# Substitutions in a nanobody designed against an Oleiphilus OmpH family protein

The target is an OmpH family outer membrane protein from unclassified Oleiphilus.

Target sequence: MKVLQYLALVFVLALTSVSANAEVKIGLIDMRAALFSSKAAQAYSDKMVADYKQQDLEVRAVSEAAQKLEMRLQNDAAIMSDSERAKLAADLEEKVQEFRYLKTKLDKALAEKRQEFLEQSRPNLDTVIQKLVEKESLDLILPREAALYAAPGMDYTSQIIEMLDALK

Starting nanobody, numbered sequentially along the chain: QVKLEESGGGLVQAGGSLRLSCAASGSTSSIGDIGWFRQAPGKEREFVADIKLNFDLKYYADSVKGRFTIYRDNYKNTVYLQMNSLKPEDTAVYYCNARGAESYKNYWGQGTQVTVSS

Here is the predicted structure of the unmutated complex.
């Protein structure tokens, strides 16, 4: 009598032992997209534009000068002497070298400033990542580019942008 | 090797809005900057706005800053100019311009007319 009652109770308990699936919650973040879509990135970009506007104008002016010289060589070559063509070709080469110098200098400065912004932003990124992990109970965060496919709810990039913008 | 096609021009009342599009085709990976210039009758062509694609930096002429917004669509090699709070002084032919990333080459579209009536 008691043994049968215990076997029925154990059987019921075994039937209620649902397989609990260990669920690993994974988030995906495009960190560069999140950072550079933030309000802080927009403000930093506005400062970069202001700081390098003159250098950009200079590169543009030299590029236009080079293109004018090239067009003149193409359009007027038949009515130029050999001496005139040689002079104009030398002038063009000088402008091309000036363009390369100024363009490389500007692009290097812009790349350095973007890297500085990334390094300055690292503490804020770490803070919002930690808050996201806590809020969403994430076990792992991967860069978005590590996945060929992910369901829409796995990508937290927009939430990171909102959290970055909410700091301060 | 780069071809630029503008669209979206037209007639609009002062205070209105238009969006210009510039679709780039050809050797588009060689493009470093895409932007807009405009030319009103009897005036020289003037700079309006530009994107440095490698840096996503957006430059504006002082006369349009705060009213115009330049942005791009990564999927279609298309750059847009959203023009808000339009003034009769904005009346011009608007030209798309692309500049090489590593060359001095410039590419121009055919232009699209924008007319802002009082």
């Amino acid at each position: 009598m008691k043994v049968l009652q215990y076997l029925a109770l154990v059987f019921v308990l075994a039937l209620t032992s649902v397989s609990a699936n260990a669920e690993v919650k994974i988030g995906l973040i495009d960190m560069r997209a999140a950072l550079f879509s933030s309000k802080a990135a927009q403000a930093y970009s506005d400062k970069m534009v202001a700081d390098y506007k003159q250098q950009d104008l200079e590169v543009r002016a030299v590029s236009e000068a080079a293109q004018k010289l090239e067009m003149r060589l193409q359009n007027d070559a038949a009515i130029m002497s050999d001496s005139e063509r040689a002079k104009l070709a030398a002038d063009l080469e000088e402008k091309v070298q000036e363009f390369r110098y100024l363009k490389t200098k500007l692009d290097k400065a812009l790349a350095e400033k973007r890297q500085e912004f990334l390094e300055q932003s690292r503490p804020n990124l770490d803070t919002v990542i930690q808050k996201l992990v806590e809020k969403e109970s994430l076990d792992l965060i991967l860069p978005r580019e590590a996945a060929l496919y992910a369901a829409p709810g796995m990508d937290y990039t927009s939430q990171i942008i909102e959290m970055l913008d909410a700091l301060k | 090797q780069v071809k630029l096609e503008e669209s979206g021009g037209g007639l609009v009342q002062a205070g209105g809005s238009l969006r210009l599009s510039c679709a780039a085709s050809g050797s588009t990976s060689s493009i470093g900057d895409i932007g807009w210039f405009r030319q009103a009758p009897g005036k020289e062509r003037e700079f309006v706005a530009d994107i440095k694609l490698n840096f996503d930096l957006k430059y504006y002429a002082d006369s349009v800053k705060g009213r115009f917004t330049i942005y791009r669509d990564n999927y279609k090699n298309t750059v847009y100019l959203q023009m808000n709070s339009l003034k009769p002084e904005d009346t011009a032919v608007y030209y798309c311009n692309a500049r090489g990333a590593e060359s001095y080459k410039n590419y121009w579209g055919q232009g699209t007319q924008v007319t802002v009536s009082s």

All structures are computed, and each effect on binding is a prediction from a modelled interface rather than a measurement.

## Mutant 1: Y104D

Y104, in the binder's CDR3, lies against target S63, A66, Q67, E70, V96 and F99, hydrogen bonding to E70 and, through its backbone, to S63. With Y104D in place, the target is predicted to be engaged less well than by the starting design, which remains the baseline. The aspartate touches only target V96. It is probably too short to replace the ring, and its charge is ill suited to this partly hydrophobic patch.

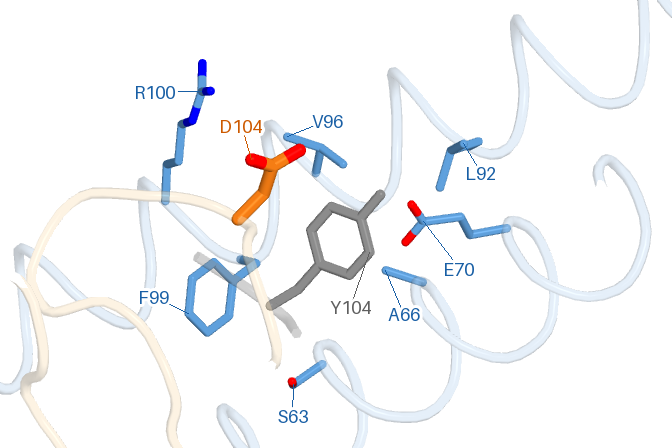
Y104D with target residues including S63, E70, V96 and F99, showing the old side chain in gray, the new one in orange and the target's residues in blue. In every panel, a dashed line is a polar contact in that particular model; the text follows the consensus of the predictions, so the two can differ.

## Mutant 2: D56E

Binder D56, in CDR2, only grazes target R114. Carrying D56E, the binder is predicted to bind like the baseline, and the substitution is not kept. The glutamate finds no lasting partner, so exchanging one loosely engaged acid for another seems to matter little.

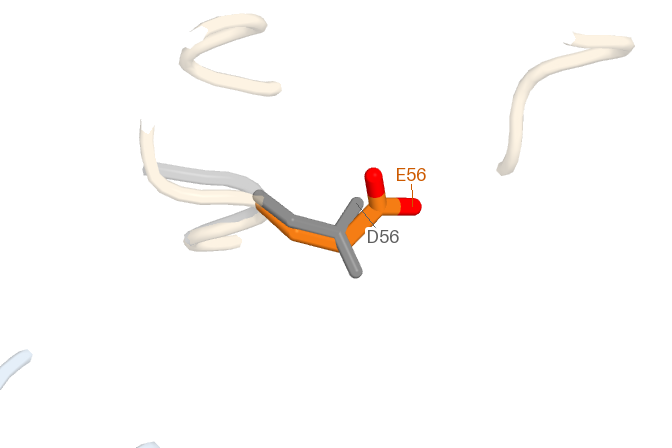
D56E, with no target residue near enough to be drawn.

## Mutant 3: K58M

Binder K58, also in CDR2, makes marginal contact with target V49. The predicted effect of K58M is to strengthen binding, and this mutant becomes the baseline. The methionine only brushes target F36, S45 and V49, but its neighbors engage further: binder D56 gains a salt bridge to target R32 and contact with F36, while the backbone of binder L53 hydrogen bonds to R32. Removing the charge may let the loop settle closer, although binder R99 loses its salt bridge to target D56.

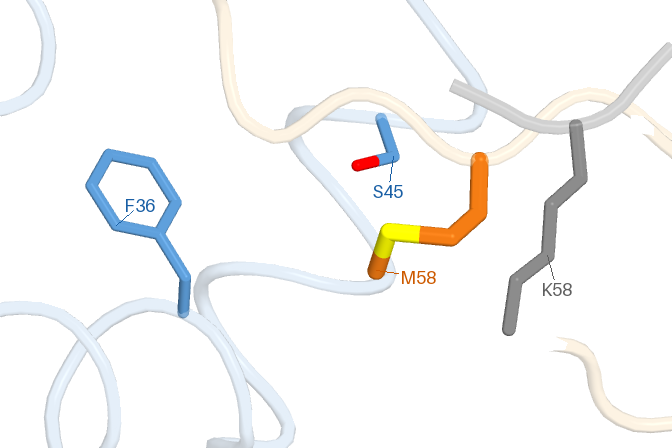
K58M with target F36 and S45.

## Mutant 4: F55R

The ring of binder F55, in CDR2, rests on target D107, L110 and A111. F55R is expected to weaken binding greatly and is discarded. The arginine makes a backbone hydrogen bond to target R114 but gives up the ring's packing. A flexible, charged chain is probably a poor substitute for a flat aromatic face here.

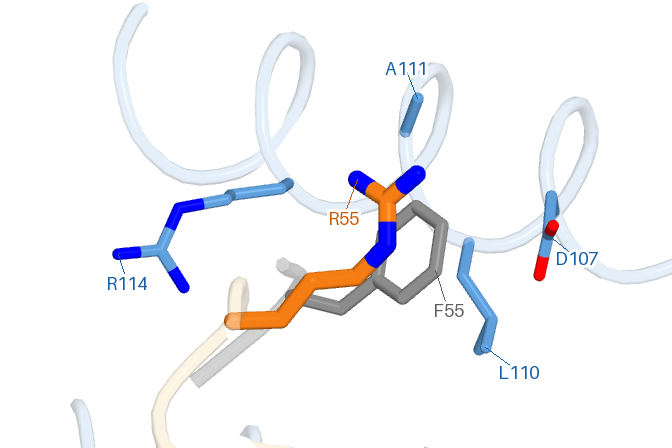
F55R with target D107, L110, A111 and R114.

## Mutant 5: Y104K

Binder Y104 still spans the target surface from S63 and E70 to V96 and F99. With Y104K, the binder may well bind far less avidly, according to the prediction, so the baseline stands. The complex cannot be modelled reliably, leaving no new contacts to interpret. Since both charges are unfavorable here, loss of the tyrosine is the likeliest cause.

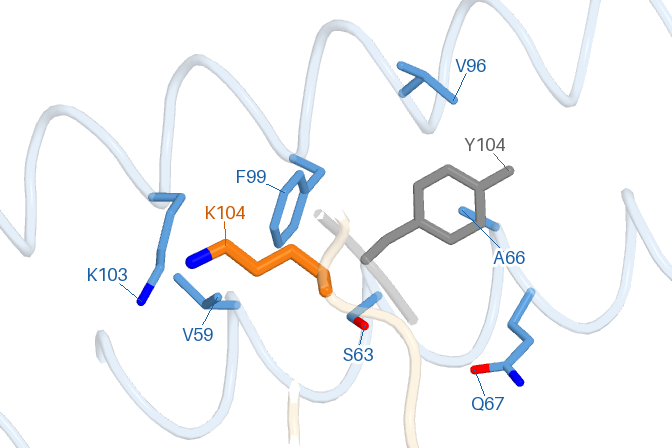
Y104K laid onto the earlier design's pose, with target residues including S63, Q67, V96 and F99.

## Mutant 6: D56M

In the present baseline, binder D56 forms salt bridges with target R32 and R114 and sits against F36. The binder carrying D56M is predicted to underperform the baseline by a wide margin and is set aside. The methionine scarcely reaches target S45, and the backbone bond from binder L53 to target R32 disappears. With glutamate tolerated earlier, the negative charge appears to be what matters near these arginines.

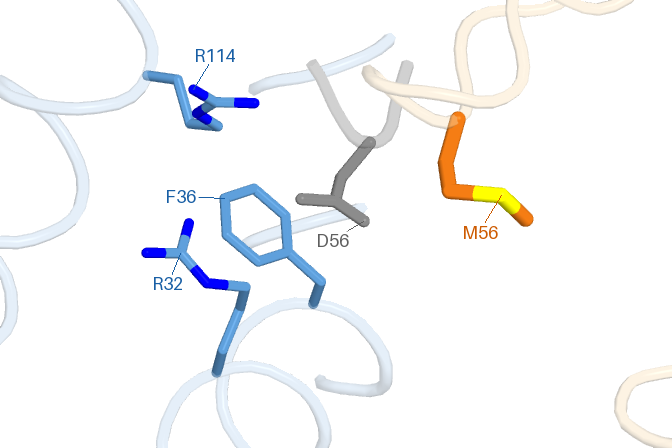
D56M with target R32, F36 and R114.

## Mutant 7: L57M

Binder L57, in CDR2, nestles among target Y44, S45, M48 and L110. With L57M in place, modelled engagement of the target is about as good as before, and leucine is retained. The methionine keeps target M48 and L110 but trades Y44 and S45 for V49, apparently an even exchange on a largely nonpolar surface.

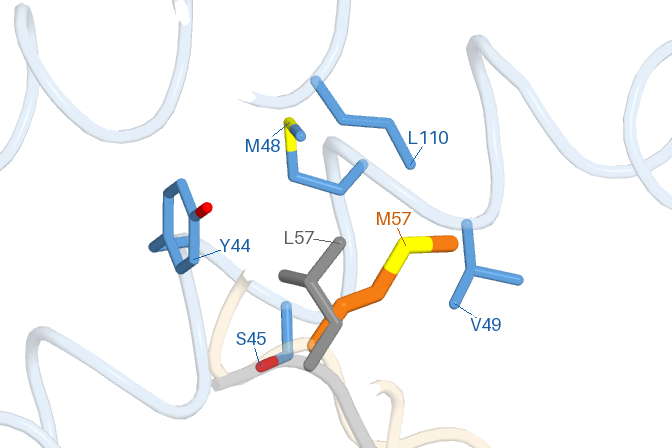
L57M with target Y44, S45, M48, V49 and L110.

## Mutant 8: K105Y

Binder K105, in CDR3, forms a salt bridge with target E70. Carrying K105Y, the binder is expected to bind much as the baseline does, and lysine stays. The tyrosine lies along target Q67 and E70 and hydrogen bonds to the latter, which plausibly compensates for the lost ion pair.

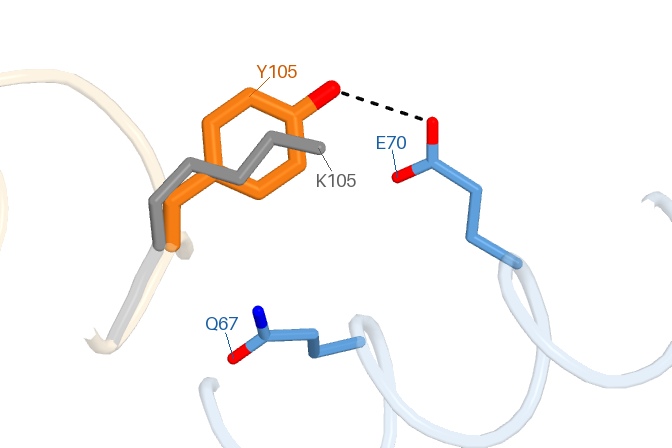
K105Y with target Q67 and E70.

## Mutant 9: F55I

F55I replaces the binder's ring over target D107, L110 and A111 with a branched aliphatic group. Its computed effect is to weaken binding sharply, and it is dropped. The isoleucine engages only target R114, by packing and a backbone hydrogen bond, while binder D56 loses its hold on target R32 and F36. Hydrophobicity alone seems insufficient, suggesting that the ring's shape matters.

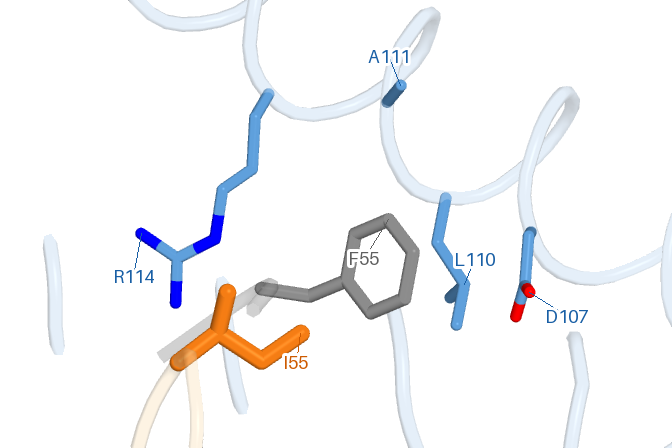
F55I with target D107, L110, A111 and R114.

## Mutant 10: F55Q

F55Q puts a neutral amide where binder F55 meets target D107, L110 and A111. It is expected to weaken binding, though less severely than arginine or isoleucine, and phenylalanine stays. The glutamine retains only target L110, again consistent with a need for a ring. The contacts do not clearly explain the milder penalty.

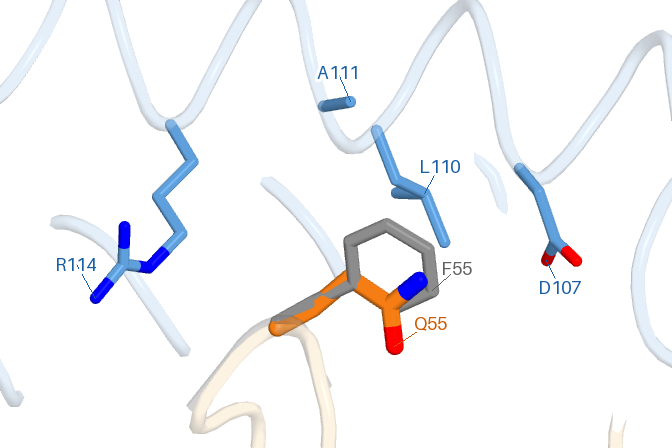
F55Q with target D107, L110, A111 and R114.

## Mutant 11: L57V

Binder L57 contacts target Y44, S45, M48 and L110. With the shorter side chain of L57V, the model suggests that the binder may well bind more avidly, and the substitution joins K58M in the baseline. The valine touches just target Y44 and M48, while binder Y59 gains contact with target K53. Its own contacts do not explain the improvement, but a compact residue may seat the loop better than leucine or methionine.

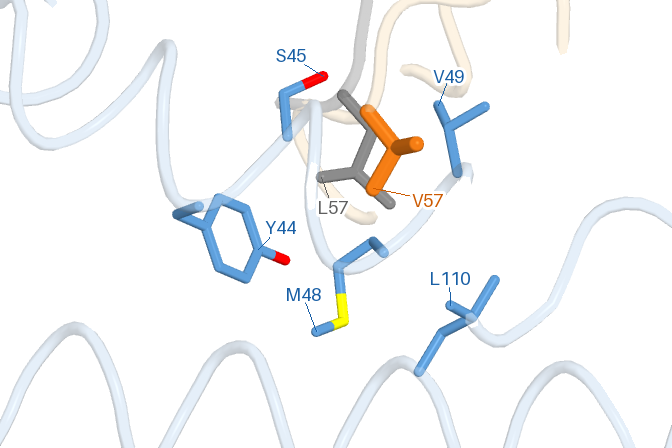
L57V with target Y44, S45, M48, V49 and L110.

## Mutant 12: F55Y

Binder F55 covers target D107, L110 and A111, and its backbone now hydrogen bonds to target Y44. The binder carrying F55Y matches the baseline in predicted binding and does not replace it. The tyrosine preserves these contacts, adding a hydrogen bond to target D107 and packing against R114. This supports an aromatic preference, with no evident benefit from the hydroxyl.

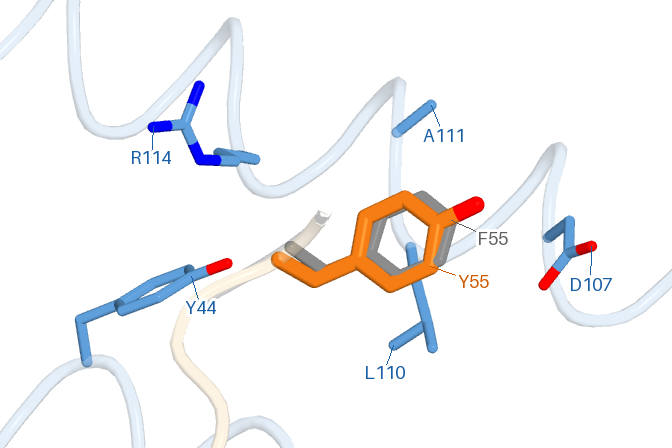
F55Y with target Y44, D107, L110, A111 and R114.

## Mutant 13: N54W

Binder N54, in CDR2, has only slight contact with target R114. With N54W in place, the target is engaged less well in the model, so asparagine remains. The tryptophan is just as peripheral, and binder K52 and Y59 both lose their packing against target D56. The bulky ring may disturb the loop while offering nothing in return.

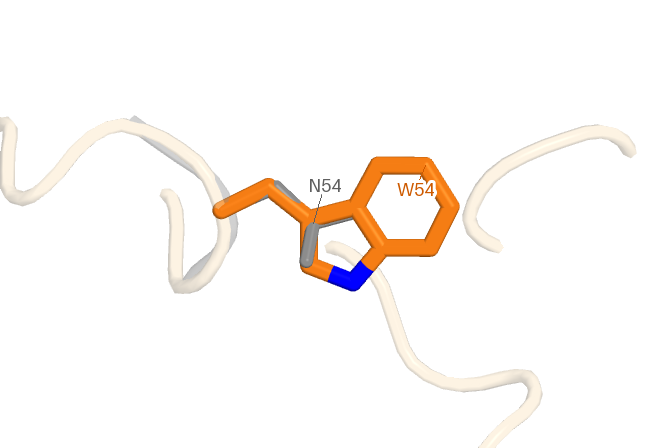
N54W, with no target residue near enough to be drawn.

## Mutant 14: M58F

Binder M58 now hydrogen bonds to target S45 through its backbone. Carrying M58F, the binder is predicted to bind like the baseline, and methionine is kept. The phenylalanine makes the same backbone bond, which may explain why either nonpolar side chain serves.

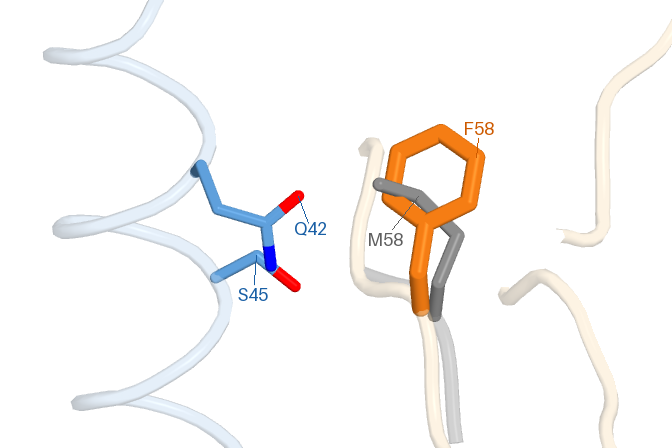
M58F with target Q42 and S45.

## Mutant 15: Y59R

Binder Y59, in CDR2, lies against target V49, K53 and D56. Y59R is computed to strengthen binding and is carried into the baseline. The arginine keeps only target V49 and approaches the like-charged target R60, so its own contacts do not account for the gain. Small adjustments elsewhere may: binder V57 and the backbone of binder D56 both engage target S45, and the backbone of binder A101 hydrogen bonds to target K103.

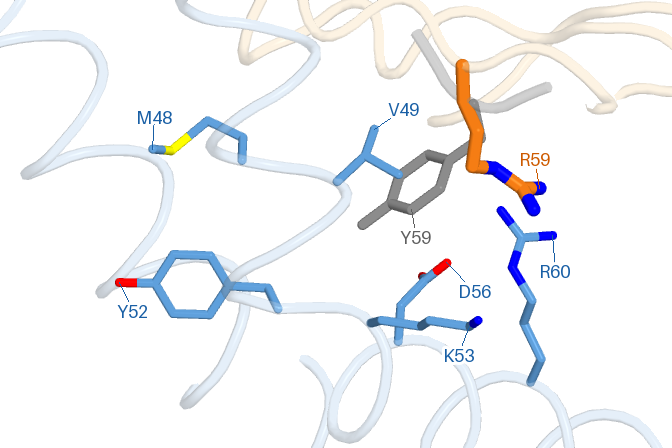
Y59R with target residues including V49, K53, D56 and R60.

## Mutant 16: Y104D

Y104D is now made in the baseline containing L57V, K58M and Y59R, where binder Y104 retains its contacts with target S63, A66, Q67, E70, V96 and F99. The substitution is expected to weaken binding greatly and is not adopted. The aspartate has no persistent partner, and the binder takes a different pose. The tyrosine therefore appears to anchor the complex even after the changes to CDR2.

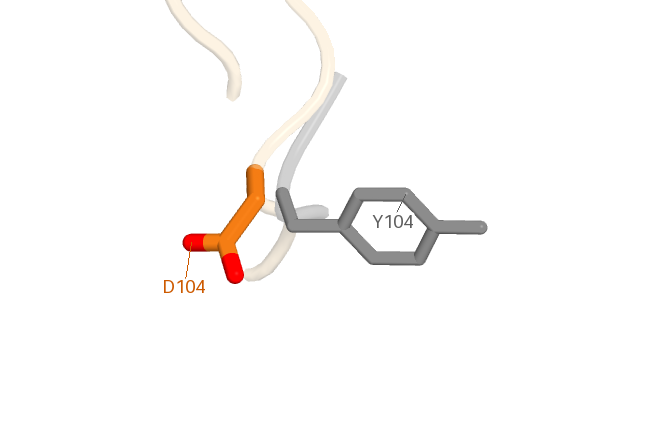
Y104D with the old binder laid onto the new pose and no target residue near enough to be drawn.

## Final design and target preferences

The best design overall is mutant 15, which combines L57V, K58M and Y59R. Its interface is modelled with confidence, and it is predicted to bind far better than the starting nanobody.

Final sequence: QVKLEESGGGLVQAGGSLRLSCAASGSTSSIGDIGWFRQAPGKEREFVADIKLNFDVMRYADSVKGRFTIYRDNYKNTVYLQMNSLKPEDTAVYYCNARGAESYKNYWGQGTQVTVSS

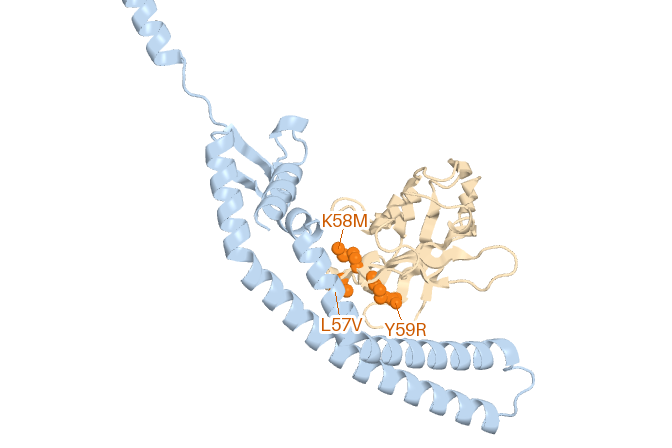
The final complex, with the target pale blue, the binder pale orange and side chains that differ from the start as orange spheres.

The predictions favor two aromatic anchors on the binder: tyrosine at 104, spanning target S63, E70, V96 and F99, and phenylalanine or tyrosine at 55, over target D107, L110 and A111. They also favor an acid at binder position 56 near target R114, compact valine at 57 against target Y44 and M48, methionine or phenylalanine rather than lysine at 58, and arginine over tyrosine at 59. Binder position 105 can meet target E70 with either lysine or tyrosine. Salt bridges from binder D33 and D50 to target R60, and from binder K52 to target D56, also support the modelled interface, though these residues are untested.

On the binder, the predictions argue against charged replacements at 104, nonaromatic residues at 55, loss of the acid at 56, and bulky tryptophan at 54.